Scientist: A helical tryptophan stands out in this site on the DUF3775 domain-containing protein, with a nanobody loop resting against it.

The target sequence is: MLDISTYKIAQIILMARELDRAEGELRGFLENLTEEEAVSLVAVMWIGRDTFGPDELEDAKQTAREEASSPTADYLLGTPHLSDHLENGLDALGLSASDDEDDLVRGG

The starting nanobody is: QLQLVESGGGLVQAGGSMRLSCAASRNIRYIEMGWHRQAPGKQRELVAKIGRGHAKYADSVKGRFTISRDNTKNTVYLQMNSLKVEDTAVYYCAARFLWGDGLYWGQGTQVTVSS

A model of the two together, with the target as the first chain:
């Protein structure tokens, strides 16, 4: 089960596309996630990167709990192509952030 | 630190098969493993990679190559079937810890496919 909303993932995707301007905002957003939200987010990224399959979501979440060796924000901000991986991960899970991204761009 | 040792390369006729192995010096459960290759005069390219059981392949090898892993032996394999002369390259085992320690490489093993 995914313990982070697609709306929050959409917010992260948009900030990750504008890191020159939004890095501090994204870091704060990531640091305020609950542990289970952060674990789900990393799992979605790993699925989008083809490290895990979409049928392996719970294994990916457990791996994220066990392997975390630095703050999630530091890890994700250092991850190349983060926004692409998150979008691909949602797509692989049969979900989408596109409508949420459009709503965020329009203000709402 | 992580050490990777490739084996299984050599000379094979076109249409033949070959299996490469890559032994890791430590547990690979939380390591993304892969194979890359570099033909003479070309850039190194991804051939296949595998996480816990999910594999991804370059288009040029889909249906012919299979990557697999054996966590009990800390080893990843590349089964190469229907080999073509174009597959001639040095094949490198590659590994990345899931939580961000960079990319590690083996020394490579030569695969030569003769016509």
């Amino acid at each position: 089960m995914l313990d982070i909303s697609t709306y929050k993932i959409a917010q992260i995707i948009l900030m990750a596309r504008e890191l020159d301007r939004a890095e501090g905002e994204l870091r704060g957003f990531l640091e305020n996630l609950t542990e289970e939200e952060a674990v789900s987010l990393v799992a979605v990224m790993w699925i989008g990167r083809d490290t895990f399959g979409p049928d392996e979501l719970e294994d990916a979440k457990q791996t994220a709990r066990e392997e975390a060796s630095s703050p999630t924000a530091d890890y994700l901000l250092g991850t190349p192509h983060l926004s692409d991986h998150l979008e691909n991960g949602l797509d692989a899970l049969g979900l989408s952030a596109s409508d949420d991204e459009d709503d965020l761009v329009r203000g709402g | 630190q992580l050490q990777l040792v490739e084996s299984g390369g050599g000379l094979v006729q076109a249409g033949g098969s070959m299996r490469l192995s890559c032994a890791a010096s430590r547990n690979i459960r939380y390591i993304e493993m892969g194979w890359h290759r570099q033909a003479p005069g070309k850039q190194r390219e991804l051939v296949a990679k595998i996480g816990r059981g999910h594999a991804k392949y370059a288009d040029s090898v889909k249906g012919r190559f299979t990557i697999s892993r054996d966590n009990t032996k800390n080893t990843v394999y590349l089964q190469m079937n229907s080999l073509k002369v174009e597959d001639t390259a040095v094949y490198y085992c590659a590994a990345r810890f899931l939580w961000g320690d960079g990319l590690y490489w083996g020394q490579g093993t030569q695969v030569t496919v003769s016509s």

Numbering runs sequentially along each chain, not by an antibody scheme. How does the binder meet that tryptophan?

Colleague: Every structure and binding effect here comes from a model, with nothing measured in an assay. The tryptophan is target W46, and the binder's CDR3 covers it with L98 and W99. CDR2 lies along the target loop from D50 to G53, while CDR1 reaches target T51 and the helix carrying T63 and E67.

Scientist: What does L98R do in CDR3?

Colleague: Predicted affinity decreases sharply. The leucine rests against target W46 and F52, and its backbone hydrogen-bonds to target Y75. The mutant has no reliable binding pose, plausibly because a long, charged side chain suits this aromatic patch poorly.

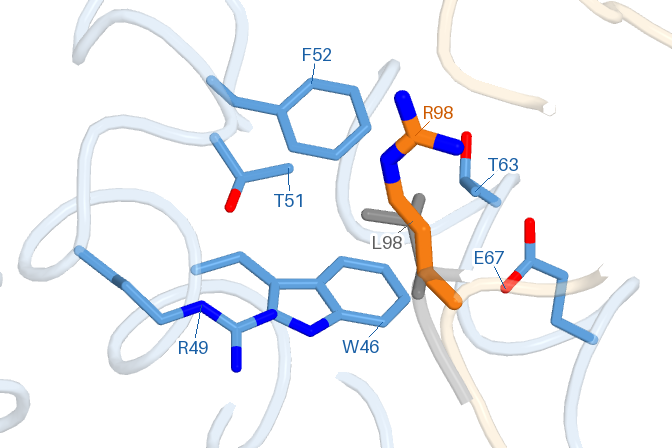
L98R near target W46, R49 and F52, with the old side chain gray, the new one orange and target residues blue. Throughout, dashed lines are the polar contacts of just the one model drawn; some don't hold up in repeat predictions, and the text doesn't count them.

Scientist: And E32A, in CDR1?

Colleague: It is predicted to diminish binding. Alanine cannot make the glutamate's hydrogen bond to target T51, and the binder's placement becomes uncertain, suggesting that this bond helps position it.

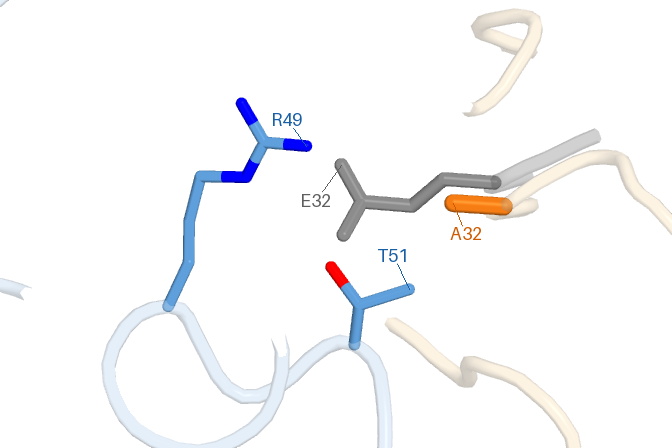
E32A beside target R49 and T51.

Scientist: What about G51F and H54Y in CDR2, with D101N in CDR3?

Colleague: Predicted affinity increases greatly, making this the current lead. Where glycine only grazed target T51, binder F51 lies against target T51 and F52. Binder Y54 keeps the histidine's contacts with target D50, F52 and G53, though not T51, and binder R52 leaves target F52. Unlike the aspartate, N101 engages steadily, hydrogen-bonding to the target's G78 backbone and touching its P80. Added aromatic surface and the new bond may both help, but the credit cannot be divided.

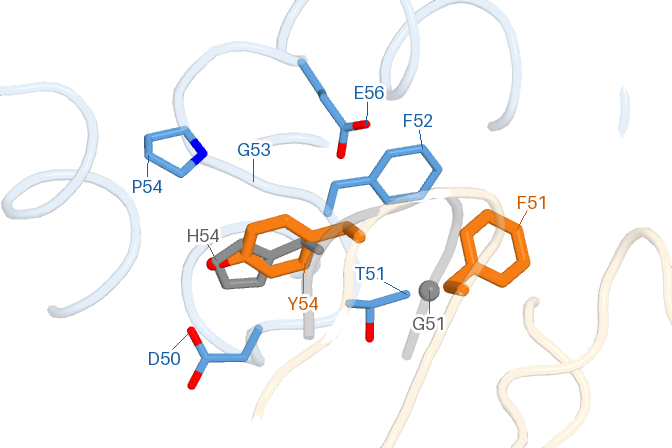
H54Y and G51F with target D50, T51, F52 and G53.

Scientist: Suppose that lead takes N101R.

Colleague: It is predicted to bind far more weakly. No dependable pose remains, perhaps because arginine is too long to reproduce the asparagine's close fit at target G78 and P80.

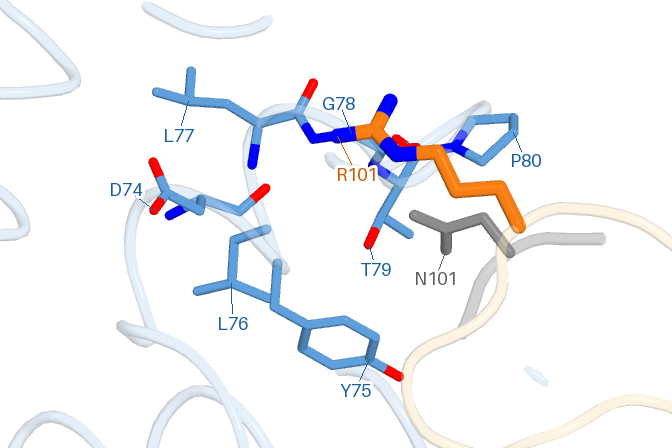
N101R laid onto the earlier design's pose, near target G78, T79 and P80.

Scientist: How does I31Y fare in CDR1?

Colleague: It is predicted to boost binding and joins the current lead. Neither side chain touches the target consistently, so the contacts don't explain the gain.

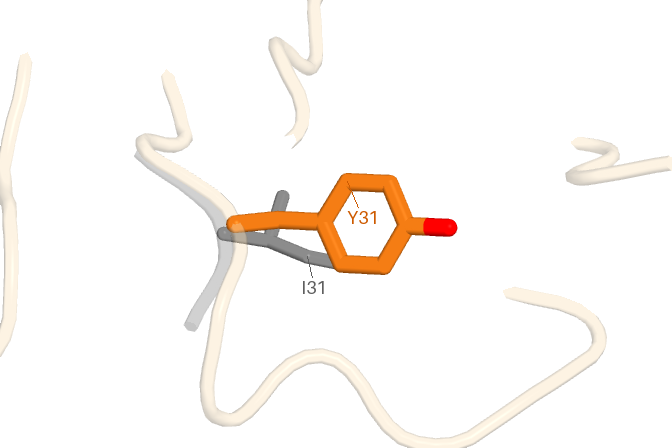
I31Y, with no target residue near enough to draw.

Scientist: What happens with Y54W and K56Y in CDR2, plus G100Y in CDR3?

Colleague: Predicted affinity decreases steeply. Binder W54 keeps target F52 and reaches E56 but gives up D50 and G53. Binder Y56 meets target D50 without the lysine's salt bridge, and Y100, like glycine, only brushes target Y75. Elsewhere, binder W99 gains packing against target S70, while binder Y30 loses a hydrogen bond to target E67. This mutant alone cannot assign blame.

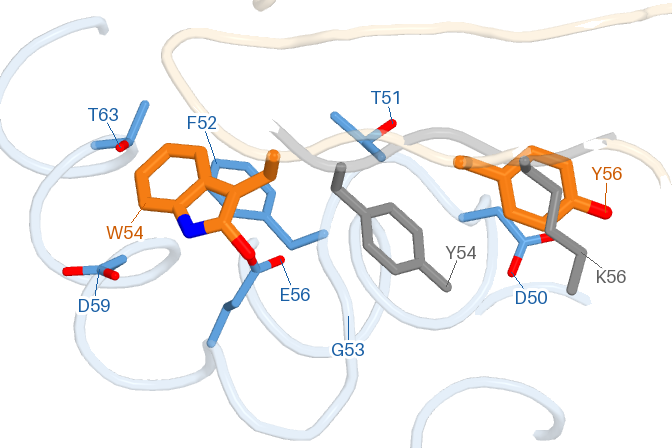
Y54W and K56Y near target D50, F52, G53 and E56.

Scientist: And R96G, in CDR3?

Colleague: That is predicted to diminish binding greatly. The arginine lies against target R49 despite their like charges, whereas glycine makes no lasting contact. The binder shifts, gaining contacts with target E67 and T72 through L98, W99 and Y104, but losing Y30's hold on target E67 and E32's bond to target T51. The arginine's support for the pose may outweigh any repulsion.

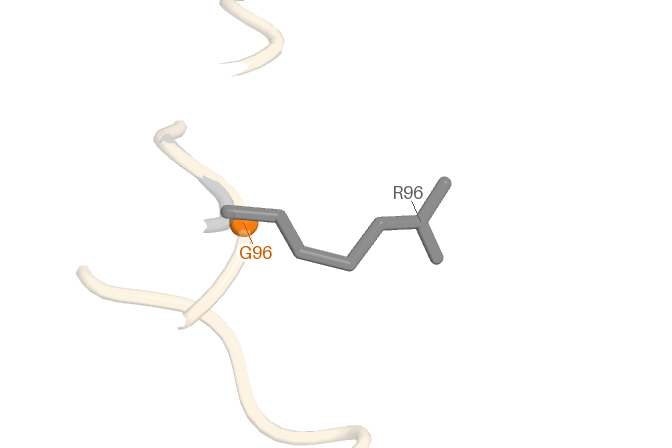
R96G, with the old binder laid onto the new pose and no target residue near enough to draw.

Scientist: What does G100Y do by itself?

Colleague: The mutant is predicted to bind much more weakly. Contact with target Y75 stays marginal, and neighboring binder W99 loses target A64. Glycine may permit a backbone shape that seats W99. This substitution could be enough to explain the earlier loss alongside Y54W and K56Y.

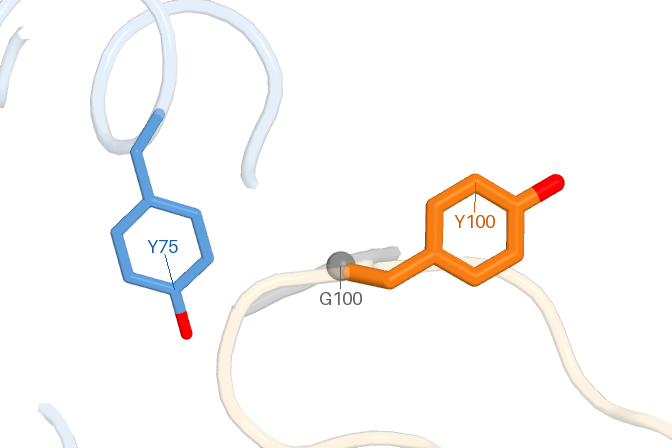
G100Y beside target Y75.

Scientist: How about Y30L in CDR1?

Colleague: Predicted affinity increases, and L30 enters the current lead. The tyrosine both leans on target E67 and hydrogen-bonds to it; leucine keeps only the packing. The bond seems dispensable, and a smaller nonpolar group may fit the glutamate's carbon chain better.

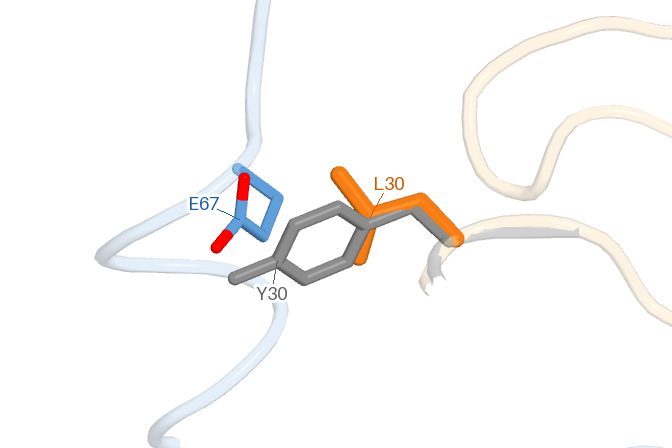
Y30L beside target E67.

Scientist: What comes of E32F?

Colleague: A large decrease in predicted affinity. The glutamate nestles against target T51 and hydrogen-bonds to it, while the mutant cannot be placed reliably. With alanine also disfavored, the position appears to need the polar group, and bulk is no substitute.

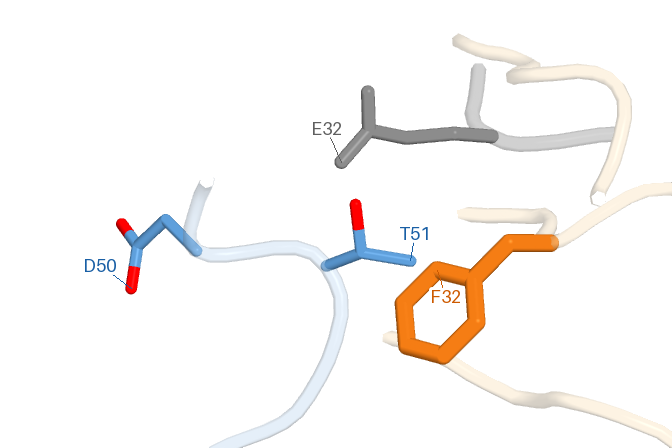
E32F near target D50 and T51.

Scientist: And G100L?

Colleague: It is predicted to diminish binding severely. Leucine still only skims target Y75. Binder W99 trades its hydrogen bonds with target S70 for one to the E67 backbone, and binder N101 loses packing against target G78. A new salt bridge from binder R29 to target E67 and contact from binder Y54 to target P54 don't compensate. Again, a side chain here seems to disturb its neighbors.

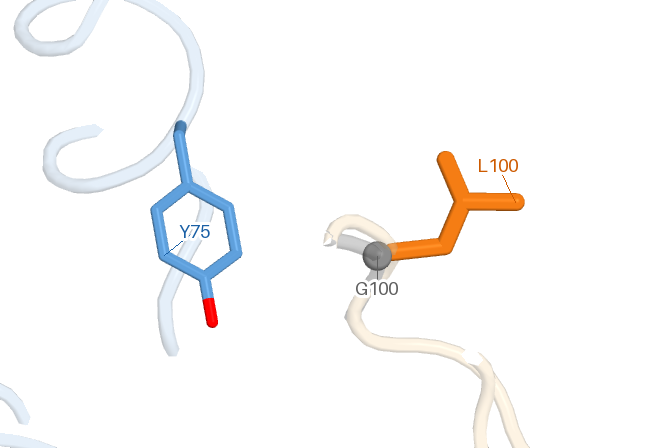
G100L beside target Y75.

Scientist: What about K56Y alone?

Colleague: Predicted affinity is essentially unchanged, and the current lead keeps lysine. Tyrosine preserves the packing against target D50 without the salt bridge, so that charge pair appears optional.

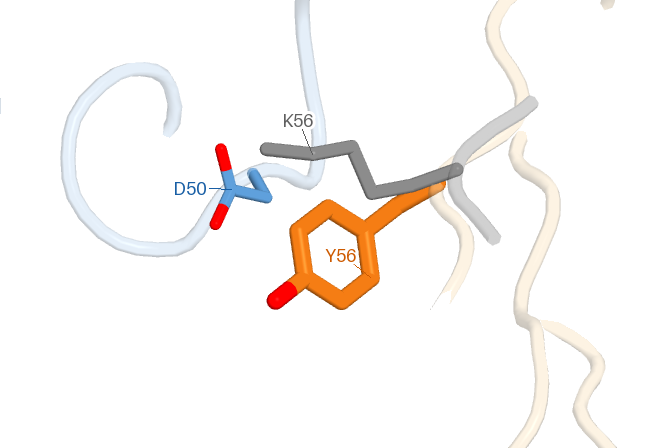
K56Y beside target D50.

Scientist: Take R29S in CDR1 with R96Y and N101G in CDR3.

Colleague: That mutant is predicted to bind far more weakly. Position 29 loses a faint contact with target E67, Y96 hardly reaches target R49, and G101 gives up both the bond and the packing at target G78. The CDR3 losses look the likelier causes, though none is isolated.

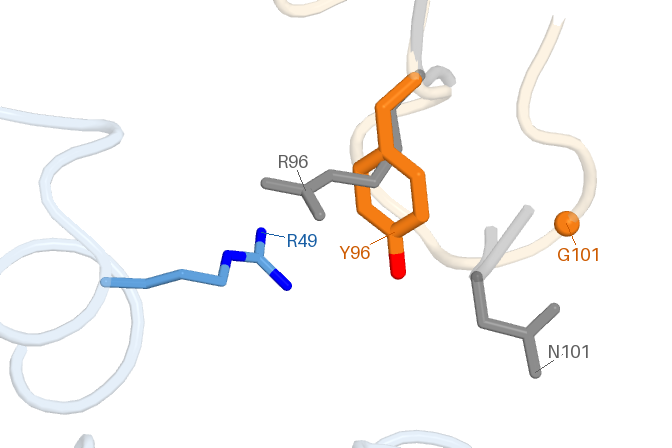
N101G and R96Y with target R49, the old binder laid onto the new pose.

Scientist: What do G53S and Y54H in CDR2 do with G100S?

Colleague: Predicted affinity decreases. Binder S53 adds only a glancing contact with target E56. Binder H54 hydrogen-bonds to the target's G53 backbone but loses its D50. S100 stays at the fringe of target Y75, and binder N101 loses packing against target G78, as it does with G100L. Any of the three could contribute.

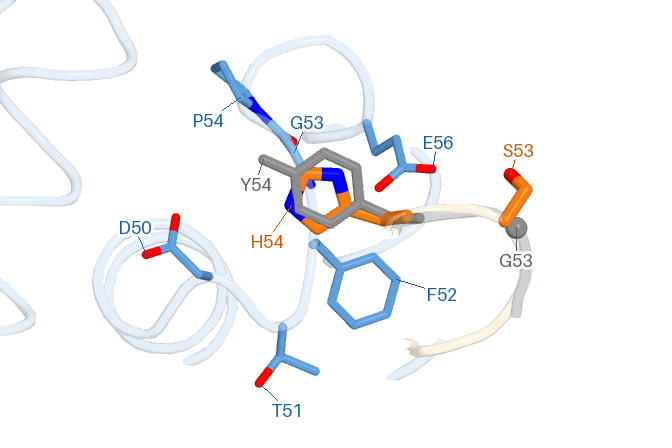
Y54H and G53S near target D50, F52, G53 and E56.

Scientist: And F51T, Y54K and L98G together?

Colleague: They are predicted to diminish binding drastically. No trustworthy pose emerges. The binder loses two rings that cover the target's D50 to G53 loop and the leucine against target W46, so lost hydrophobic surface is a reasonable joint explanation.

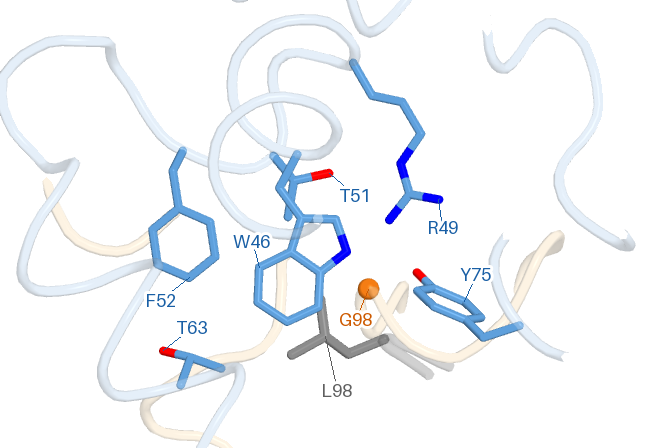
L98G near target W46, F52 and Y75.

Scientist: What does W99T do in CDR3?

Colleague: The mutant is predicted to bind more weakly. The tryptophan spans target V42, W46, A64, A68, S69 and Y75 and hydrogen-bonds to S70, including its backbone. Threonine touches target W46 and E67 and bonds to S69, but is probably too small to fill the space.

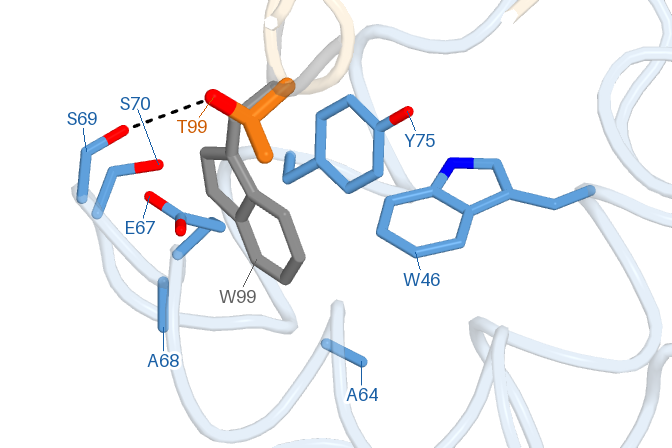
W99T among target W46, E67, S69, S70 and Y75.

Scientist: And W99L?

Colleague: Predicted affinity decreases here too. Leucine reaches only target W46 and E67, although binder R29 gains a salt bridge to that glutamate. Hydrophobicity alone apparently cannot replace the indole's breadth and hydrogen bonding.

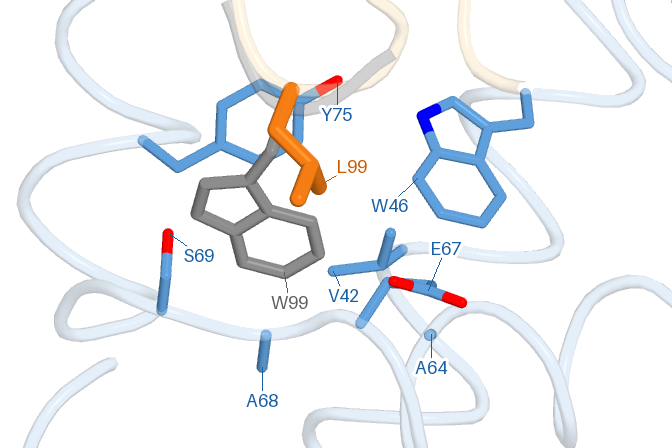
W99L among target V42, W46, A64, E67 and Y75.

Scientist: How does Y54M fare?

Colleague: It is predicted to bind much more weakly. Of the tyrosine's target partners D50, F52 and G53, methionine retains just G53, and binder E32 loses packing against target T51. A flat ring may cover this loop better than a flexible chain.

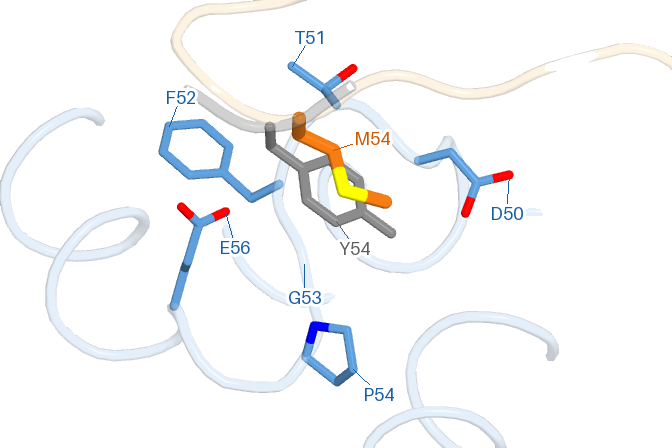
Y54M near target D50, T51, F52 and G53.

Scientist: What about R52S in CDR2 with L98D and W99M?

Colleague: Predicted affinity decreases greatly, and the pose is unresolved. These substitutions remove the arginine that bonds to target T63 and both side chains covering target W46. A charge beside that ring is probably costly, but its share is unknown.

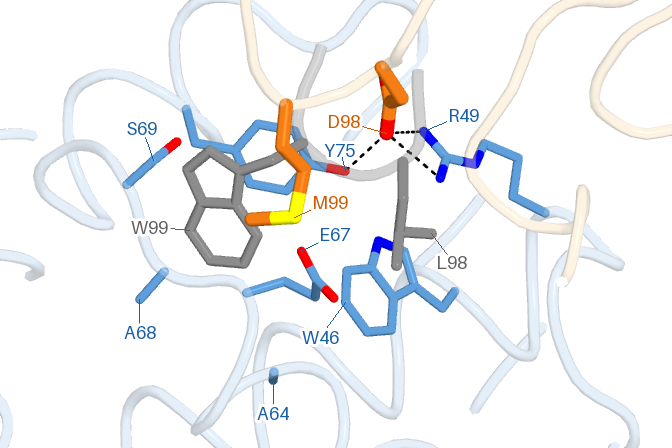
W99M and L98D near target W46, R49, A64 and Y75.

Scientist: Which design comes out best overall?

Colleague: The one carrying Y30L, I31Y, G51F, H54Y and D101N. It is predicted to bind far more tightly than the start, with a confidently modelled interface.

Its sequence is: QLQLVESGGGLVQAGGSMRLSCAASRNIRLYEMGWHRQAPGKQRELVAKIFRGYAKYADSVKGRFTISRDNTKNTVYLQMNSLKVEDTAVYYCAARFLWGNGLYWGQGTQVTVSS

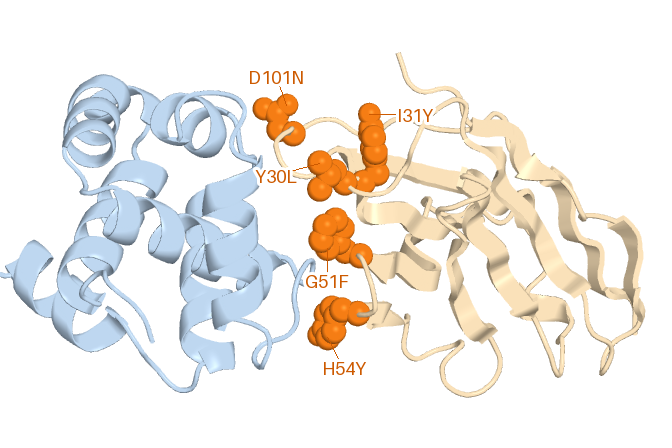
The final complex, with the target pale blue, the binder pale orange and side chains that differ from the start as orange spheres.

Scientist: So what does this target want from a binder?

Colleague: Around target W46, the predictions favor a nonpolar L98 and a broad, hydrogen-bonding W99, followed by glycine at 100 and a compact, polar N101 for the target's G78 backbone. Along the target's D50 to G53 loop, they favor aromatic binder F51 and Y54, with E32 bonding to target T51. They also prefer binder R96 beside target R49, leucine at 30 and, for unclear reasons, tyrosine at 31, while binder position 56 accepts lysine or tyrosine. They argue against charge at 98, a smaller residue at 99, bulk at 100, arginine at 101, methionine at 54, glycine at 96 and nonpolar replacements at 32.